# Side-chain changes at the interface of a nanobody and an archaeal thioredoxin domain

The target is a thioredoxin domain-containing protein from an unclassified member of Candidatus Altiarchaeales, and the sequence used may be one domain of it. The site spans two strands, an adjacent helix and a hydrophobic segment near the C terminus.

Target sequence: MSELKIEVFTSPTCPHCPGAVRATKKLLEDHPELTDCVKWREMNTGTPEGRRNAQKYEIRTVPTIILTNSSNEKGGINGTPTQEKYLNIVYEMLGKEMPKAEKPGETTRKKSFIQQLFKK

Starting nanobody (VHH, 122 residues): QVQLQESGGGLVQAGGSLRLSCAASGTTFRIFLTGWYRQAPGKERELVAGITSGGSTDYADSVKGRFTISRDNAKNTVYLQMNSLKPEDTAVYYCAVSTFVSGGGPGPFEYWGQGTQVTVSS

The two are predicted to dock like this:
């Protein structure tokens, strides 16, 4: 069974949305261990379903990525993440430890991420 | 949509301790980032402590070693343990959270609590 669902919200006029779709495809291509537990789909906001779900999640910009785990907990990403950030969020939402070879700079990235908030 | 309830403020003598709580409700979204801010009269609001959903923490230099931020995922609550309090720590303390992460860095804080007063007497 899928443990994580990824919905990539796009619109017909969004020039940056193809990049988010490509980033999602690349993530799963580069990390085949995820294909058994992660499913994804594009959610075009030009469709009735895409529009309803975008309103439900209060999505105001595209591209936006919504992750839903097996506990129905959701995660939100505005824009296209780097592959490293994307992978970190996916494993966090799964509740799994990332393989050591796949997790370069997690400690550095976490310090850099939170430290940006403190640099005045 | 997200509701934040701060608690734990009050009056304490210098050298004392307080623990602030920030309980989040009203969402099925994971809170990726929580920050504690403070604002003293006549001053700009400043970030004093932050914690990510992954457990990474950082602190303003003025509170490092005295304040500890932690989270209880089961209660969806973040705590700020404030030890060795000084009169200059007197402020209204706010929690703020982000449920969306920016693709290039931390997102702006989307939701803010009402604030809880901390007063440290000499």
């Amino acid at each position: 069974m899928s443990e994580l669902k990824i919905e990539v919200f796009t619109s017909p006029t969004c020039p940056h949305c193809p990049g988010a779709v490509r980033a999602t495809k690349k993530l799963l291509e580069d990390h085949p261990e995820l294909t058994d537990c992660v499913k994804w789909r594009e959610m075009n906001t030009g469709t009735p379903e895409g529009r309803r779900n975008a309103q439900k999640y209060e999505i105001r910009t595209v591209p936006t990525i919504i992750l839903t785990n097996s506990s129905n907990e959701k995660g939100g990403i505005n824009g296209t993440p780097t592959q490293e950030k994307y992978l970190n969020i996916v494993y966090e939402m799964l509740g799994k430890e990332m393989p050591k070879a796949e997790k370069p700079g997690e400690t550095t990235r976490k310090k850099s991420f939170i430290q940006q908030l403190f640099k005045k | 949509q997200v509701q934040l309830q701060e608690s734990g403020g009050g009056l304490v003598q210098a050298g004392g301790s307080l623990r602030l709580s920030c309980a989040a409700s009203g969402t099925t979204f994971r809170i990726f980032l929580t920050g504690w801010y403070r604002q003293a009269p006549g001053k700009e609001r400043e970030l004093v402590a932050g914690i990510t959903s992954g457990g990474s923490t950082d602190y303003a230099d003025s509170v490092k070693g005295r304040f500890t931020i932690s989270r209880d995922n089961a209660k969806n609550t973040v705590y700020l343990q404030m030890n060795s309090l000084k009169p200059e720590d007197t402020a209204v303390y706010y929690c703020a959270v982000s449920t969306f992460v920016s693709g290039g860095g931390p997102g702006p804080f989307e939701y803010w609590g009402q604030g809880t007063q901390v007063t440290v007497s000499s």

Numbering is sequential along each chain and follows no antibody scheme. Nothing is measured in the laboratory: every structure and outcome is computed. Each mutant makes two changes to the best design so far and is compared with it; unless carried forward, both are dropped.

## CDR1 and CDR3 along the target strands

Mutant 1 combines p.Thr28Val and p.Gly103Tyr. Binder Thr28 and Gly103 form backbone hydrogen bonds with target Lys74 and Asn78, respectively. The predicted verdict is a large loss. The binder cannot be placed reliably, so there are no contacts to explain it.

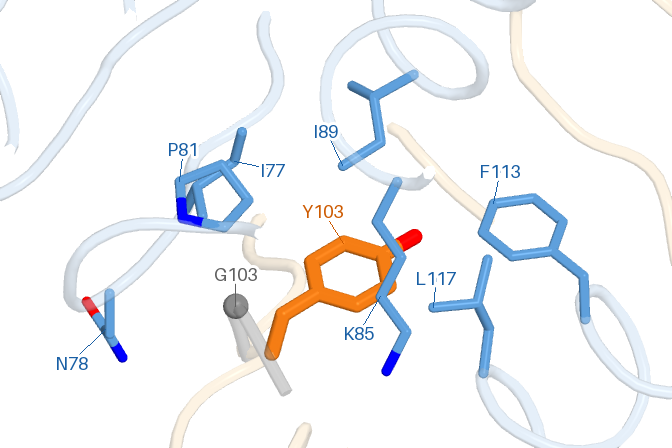
The p.Gly103Tyr change near target Ile77, Asn78, Pro81 and Lys85, with the old side chain gray, the new one orange and target residues blue. Here and below, any dashes link polar atoms that lie close in one sampled model; the text follows the consensus of the predictions, so the two can differ.

Mutant 2 combines p.Phe29Trp and p.Tyr59Asp. Phe29 rests against target Tyr57, Ile66, Lys74 and Gly75, while Tyr59 only grazes target Phe118. These changes should make binding tighter, and both are carried forward. Each position keeps its partners, and binder Thr99 gains a backbone hydrogen bond with target Gly76. The broader tryptophan ring may cover its patch more fully, although neither change is tested alone.

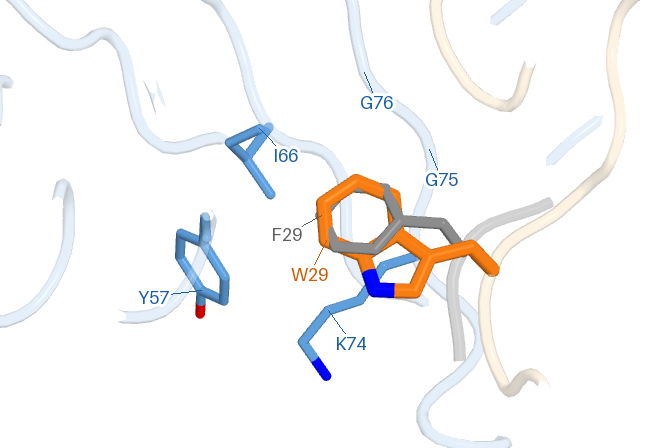
The p.Phe29Trp change among target Tyr57, Ile66, Lys74 and Gly75.

Mutant 3 combines the reversion p.Trp29Phe with p.Phe100Trp. Trp29 occupies the patch just described, and Phe100 in CDR3 lies on target Ile66, Gly76, Ile77 and Asn78. Placed in the best design so far, the pair shifts predicted binding very unfavorably. Both rings retain their partners and Trp100 adds target Thr64, but the Thr99 backbone bond disappears. The swapped ring sizes may disturb pairing with the target strand.

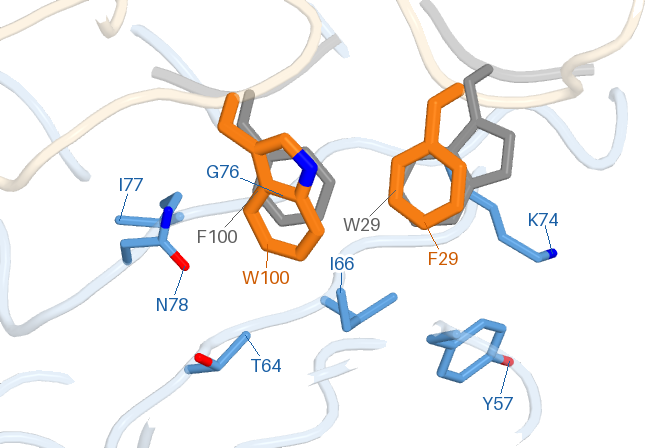
The p.Phe100Trp and p.Trp29Phe changes beside target Tyr57, Ile66, Lys74 and Ile77.

## The target's C-terminal segment and neighboring surfaces

Mutant 4 combines p.Leu33Glu and p.Gly54Ser. Leu33 contacts target Phe113 and Leu117, and Gly54 just brushes target Glu92. The result is a predicted regression from the best design so far. The binder shifts, Ser54 meets target Glu84, and Glu33 finds no stable partner. A carboxylate probably suits the hydrophobic segment poorly, and binder Thr52 and Asp58 also lose contacts there.

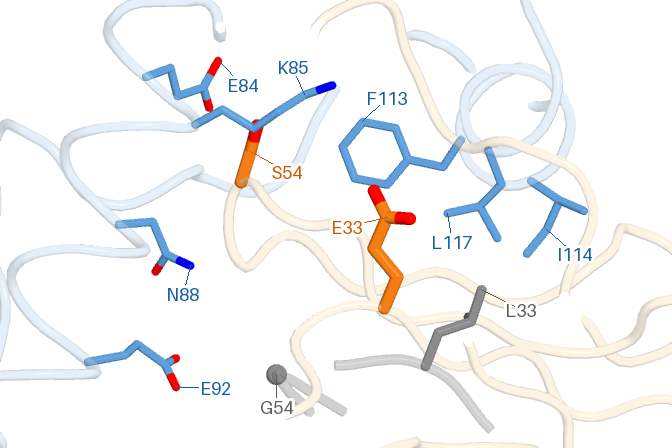
The p.Leu33Glu and p.Gly54Ser changes near target Glu84, Glu92, Phe113 and Leu117.

Mutant 5 combines p.Thr57Ile and p.Phe100Ile. Thr57 lightly touches target Ile114, and Phe100 spans target Ile66 and Gly76 to Asn78. Introducing them lowers predicted affinity. Ile57 has no lasting contact, and Ile100 no longer meets Ile66. The shorter, branched side chain may be unable to bridge the two strands.

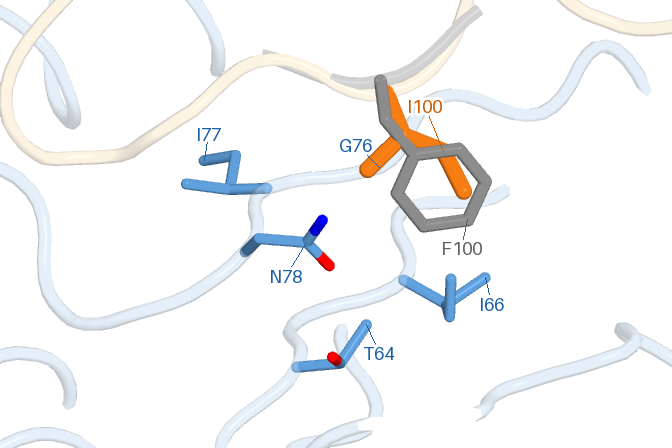
The p.Phe100Ile change beside target Ile66, Gly76, Ile77 and Asn78.

Mutant 6 combines p.Phe32Tyr and p.Leu33Tyr. Phe32 sits against target Gly75 and Ile89, and Leu33 against target Phe113 and Leu117. Modelled binding suffers greatly. Tyr32 keeps both partners, but Tyr33 loses Leu117, and the binder's Thr99 backbone bond breaks. These largely nonpolar surfaces may accommodate added hydroxyl groups poorly.

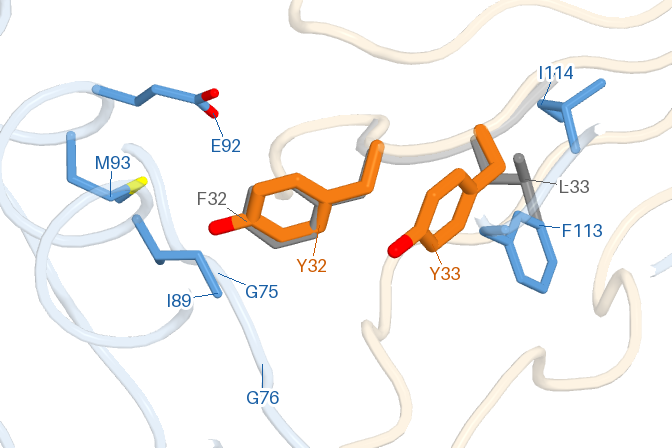
The p.Phe32Tyr and p.Leu33Tyr changes near target Gly75, Ile89 and Phe113.

## Target Glu92 and the strand edge

Mutant 7 combines p.Ser53Asp and p.Phe100Gly. Ser53 in CDR2 hydrogen-bonds to target Glu92, and Phe100 covers the target strands. The computed verdict is a large loss. The binder moves, Asp53 lies near the like-charged Glu92, and Gly100 retains only a faint contact with target Gly76. Repulsion and the missing ring probably both contribute.

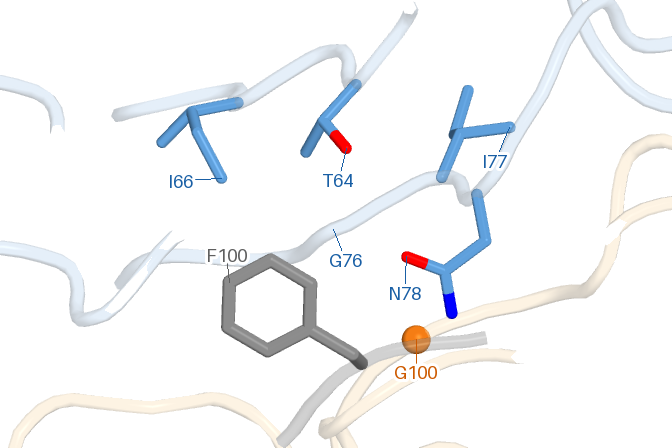
The p.Phe100Gly change beside target Ile66, Gly76, Ile77 and Asn78.

Mutant 8 combines p.Ser53Glu and p.Gly103Tyr, replacing residues that hydrogen-bond to target Glu92 and Asn78, respectively. These changes should make binding much weaker. Tyr103 keeps its backbone bond and adds contacts with target Ile77, Thr80, Pro81 and Lys85. However, Glu53 brings negative charge close to Glu92, and binder Arg30 loses its salt bridge to that residue. Repulsion is a plausible cause, though Tyr103, also present in mutant 1, may carry its own cost.

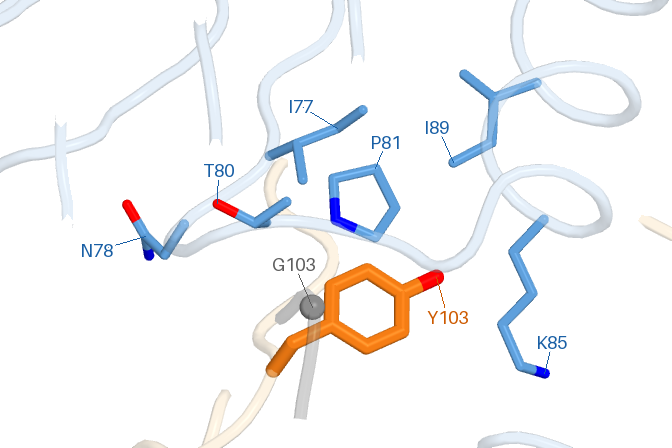
The p.Gly103Tyr change among target Ile77, Thr80, Pro81 and Lys85.

Mutant 9 combines p.Trp29Asp and p.Gly103Glu. Trp29 covers the patch around target Tyr57 and Ile66, and Gly103 pairs with the backbone of target Asn78. In the best design so far, they shift predicted binding sharply for the worse. No dependable binding geometry emerges. A small acid is presumably a poor substitute for the ring, and the CDR3 loop may need glycine's flexibility.

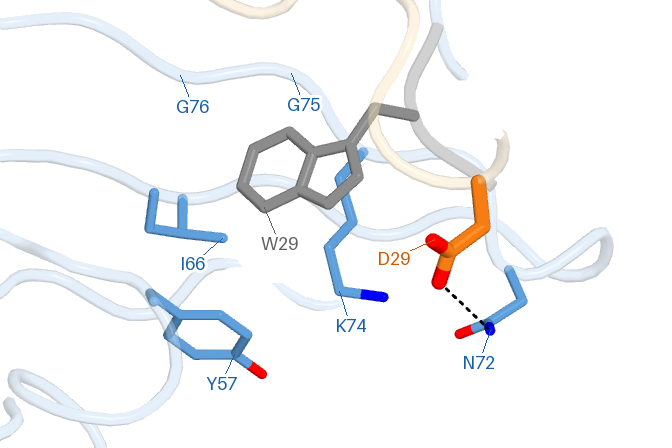
The p.Trp29Asp change near target Tyr57, Ile66, Lys74 and Gly75.

## Between the target's strand and helix

Mutant 10 combines p.Phe32Tyr and p.Asp59Ser. Phe32 contacts target Gly75 and Ile89, while Asp59 skims target Phe118. The prediction is a large regression from the best design so far. Both positions keep their contacts, yet the binder's Thr99 backbone bond is lost, as in mutant 6. The shared tyrosine is the likelier cause, perhaps because its hydroxyl subtly alters how the binder sits.

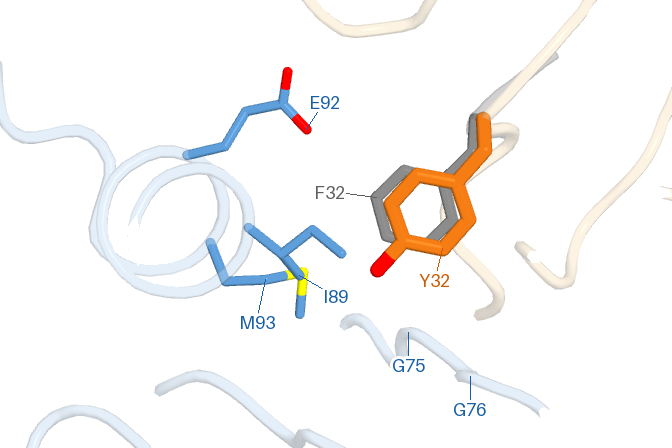
The p.Phe32Tyr change beside target Gly75, Ile89 and Met93.

Mutant 11 combines p.Ser53Val and p.Thr99His. Ser53 hydrogen-bonds to target Glu92, and Thr99 to the backbone of target Gly76. Introducing them lowers computed affinity. His99 preserves the backbone bond, but Val53 has no persistent contact, the binder shifts, and its Arg30 separates from Glu92. Valine's lack of a side-chain donor, together with its bulk, may unsettle this polar region.

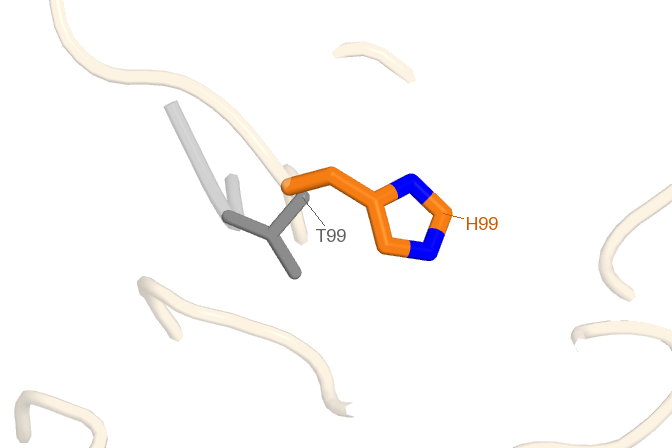
The p.Thr99His change, with no target residue close enough to be drawn.

Mutant 12 combines p.Phe32Asp and p.Asp59Glu. Phe32 lies on target Gly75 and Ile89, and Asp59 is in marginal contact with target Phe118. Predicted binding suffers. Glu59 remains marginal, Asp32 disengages, and binder Arg30 loses its salt bridge to target Glu73. The likely cost is replacing a hydrophobic contact with an acid near an already acidic surface.

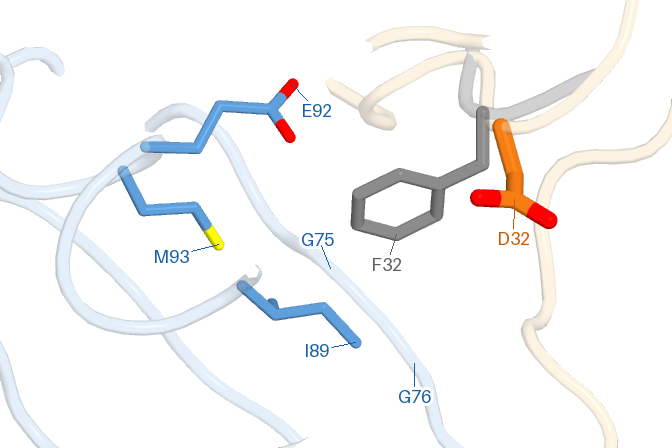
The p.Phe32Asp change near target Gly75, Ile89 and Glu92.

## The flanks of the interface

Mutant 13 combines p.Thr28Tyr and p.Pro106Trp. Thr28 pairs with the backbone of target Lys74, and Pro106 in CDR3 touches target Phe113, Gln116 and Leu117. The predicted verdict is a loss. Tyr28 adds packing against Lys74, while Trp106 reaches target Ile114 and hydrogen-bonds to the Phe113 backbone. Binder Arg30 loses a bond to the target Glu92 backbone, but the contacts do not clearly explain the result.

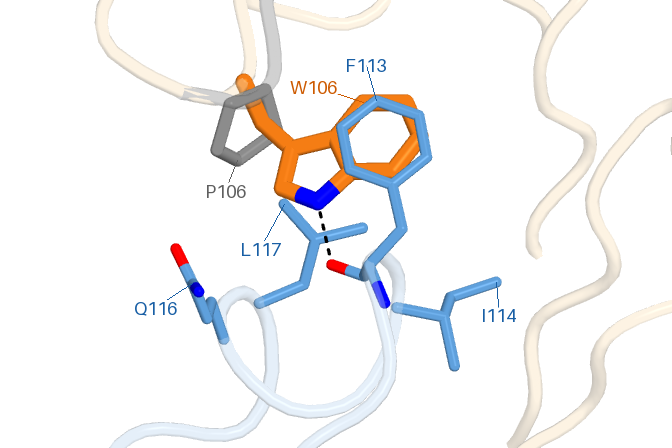
The p.Pro106Trp change among target Phe113, Ile114, Gln116 and Leu117.

Mutant 14 combines p.Arg30Asn and p.Pro106Asn. Arg30 forms salt bridges with target Glu73 and Glu92, contacts Met93 and pairs with the Lys74 backbone; Pro106 rests on the target's C-terminal segment. These changes should make binding much weaker. The binder repositions, Asn30 only skirts target Asn72 to Lys74, and Asn106 makes no sustained contact. Asparagine is probably too short at position 30 and too polar at 106.

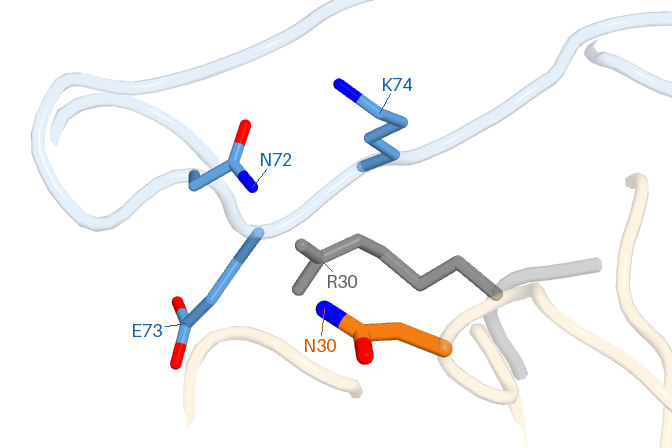
The p.Arg30Asn change near target Asn72, Glu73 and Lys74, with the old binder laid onto the new pose.

Mutant 15 combines p.Arg30Tyr and p.Ser53Gly. Arg30 bridges target Glu73 and Glu92, and Ser53 also hydrogen-bonds to Glu92. Placed in the best design so far, the pair shifts predicted binding favorably, and both changes are carried forward. The salt bridges are gone, but Tyr30 still contacts target Glu73, Glu92 and Met93, pairs with the Lys74 backbone and hydrogen-bonds to Glu92. Gly53 bonds to Glu92 through its backbone, and binder Phe32 gains target Gly76 and Met93. Reach and hydrogen bonding may matter more here than positive charge, though the two changes cannot be separated.

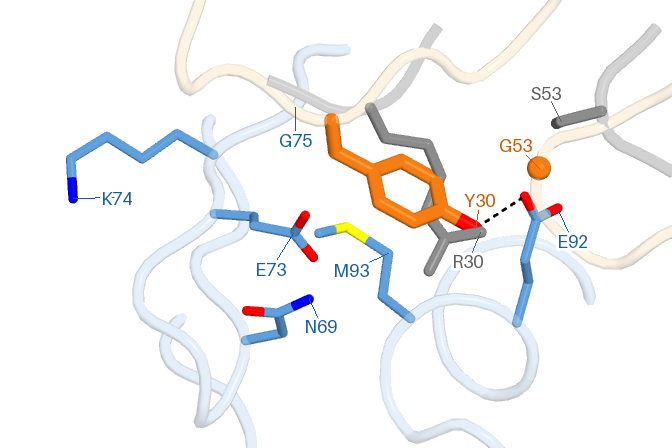
The p.Arg30Tyr and p.Ser53Gly changes near target Glu73, Lys74, Glu92 and Met93.

## The resulting complex

The best design overall is mutant 15, which carries p.Phe29Trp, p.Arg30Tyr, p.Ser53Gly and p.Tyr59Asp. It is predicted to bind far better than the starting nanobody, and its interface is modelled with confidence.

Final sequence: QVQLQESGGGLVQAGGSLRLSCAASGTTWYIFLTGWYRQAPGKERELVAGITGGGSTDDADSVKGRFTISRDNAKNTVYLQMNSLKPEDTAVYYCAVSTFVSGGGPGPFEYWGQGTQVTVSS

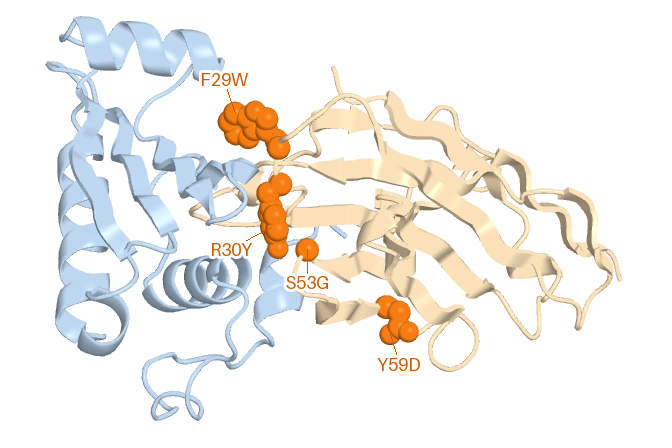
The whole final complex, with the target pale blue, the binder pale orange and side chains that differ from the start as orange spheres.

## What this target wants from a binder

The predictions favor a binder that pairs with the target's strand edge and lays aromatic rings beside it. Binder residues 30, 99, 101 and 103 supply backbone bonds to target Lys74, Gly76 and Asn78. The favored rings are tryptophan at 29 against target Tyr57 and Ile66, phenylalanine at 32 against Gly75 and Ile89, and phenylalanine at 100 across the strands.

Target Glu92 is best met by hydrogen-bond donors, here binder Tyr30 and the backbones of Gly53 and Gly54. Target Leu117 and Phe118 favor nonpolar partners such as binder Leu33 and Pro106.

The predictions argue against acids at binder positions 29, 32, 33 and 53, tyrosine at 32, and replacing Phe100 or Gly103. Added bulk can make new contacts without improving predicted binding. Because every change is tested in a pair, each positional preference remains an inference.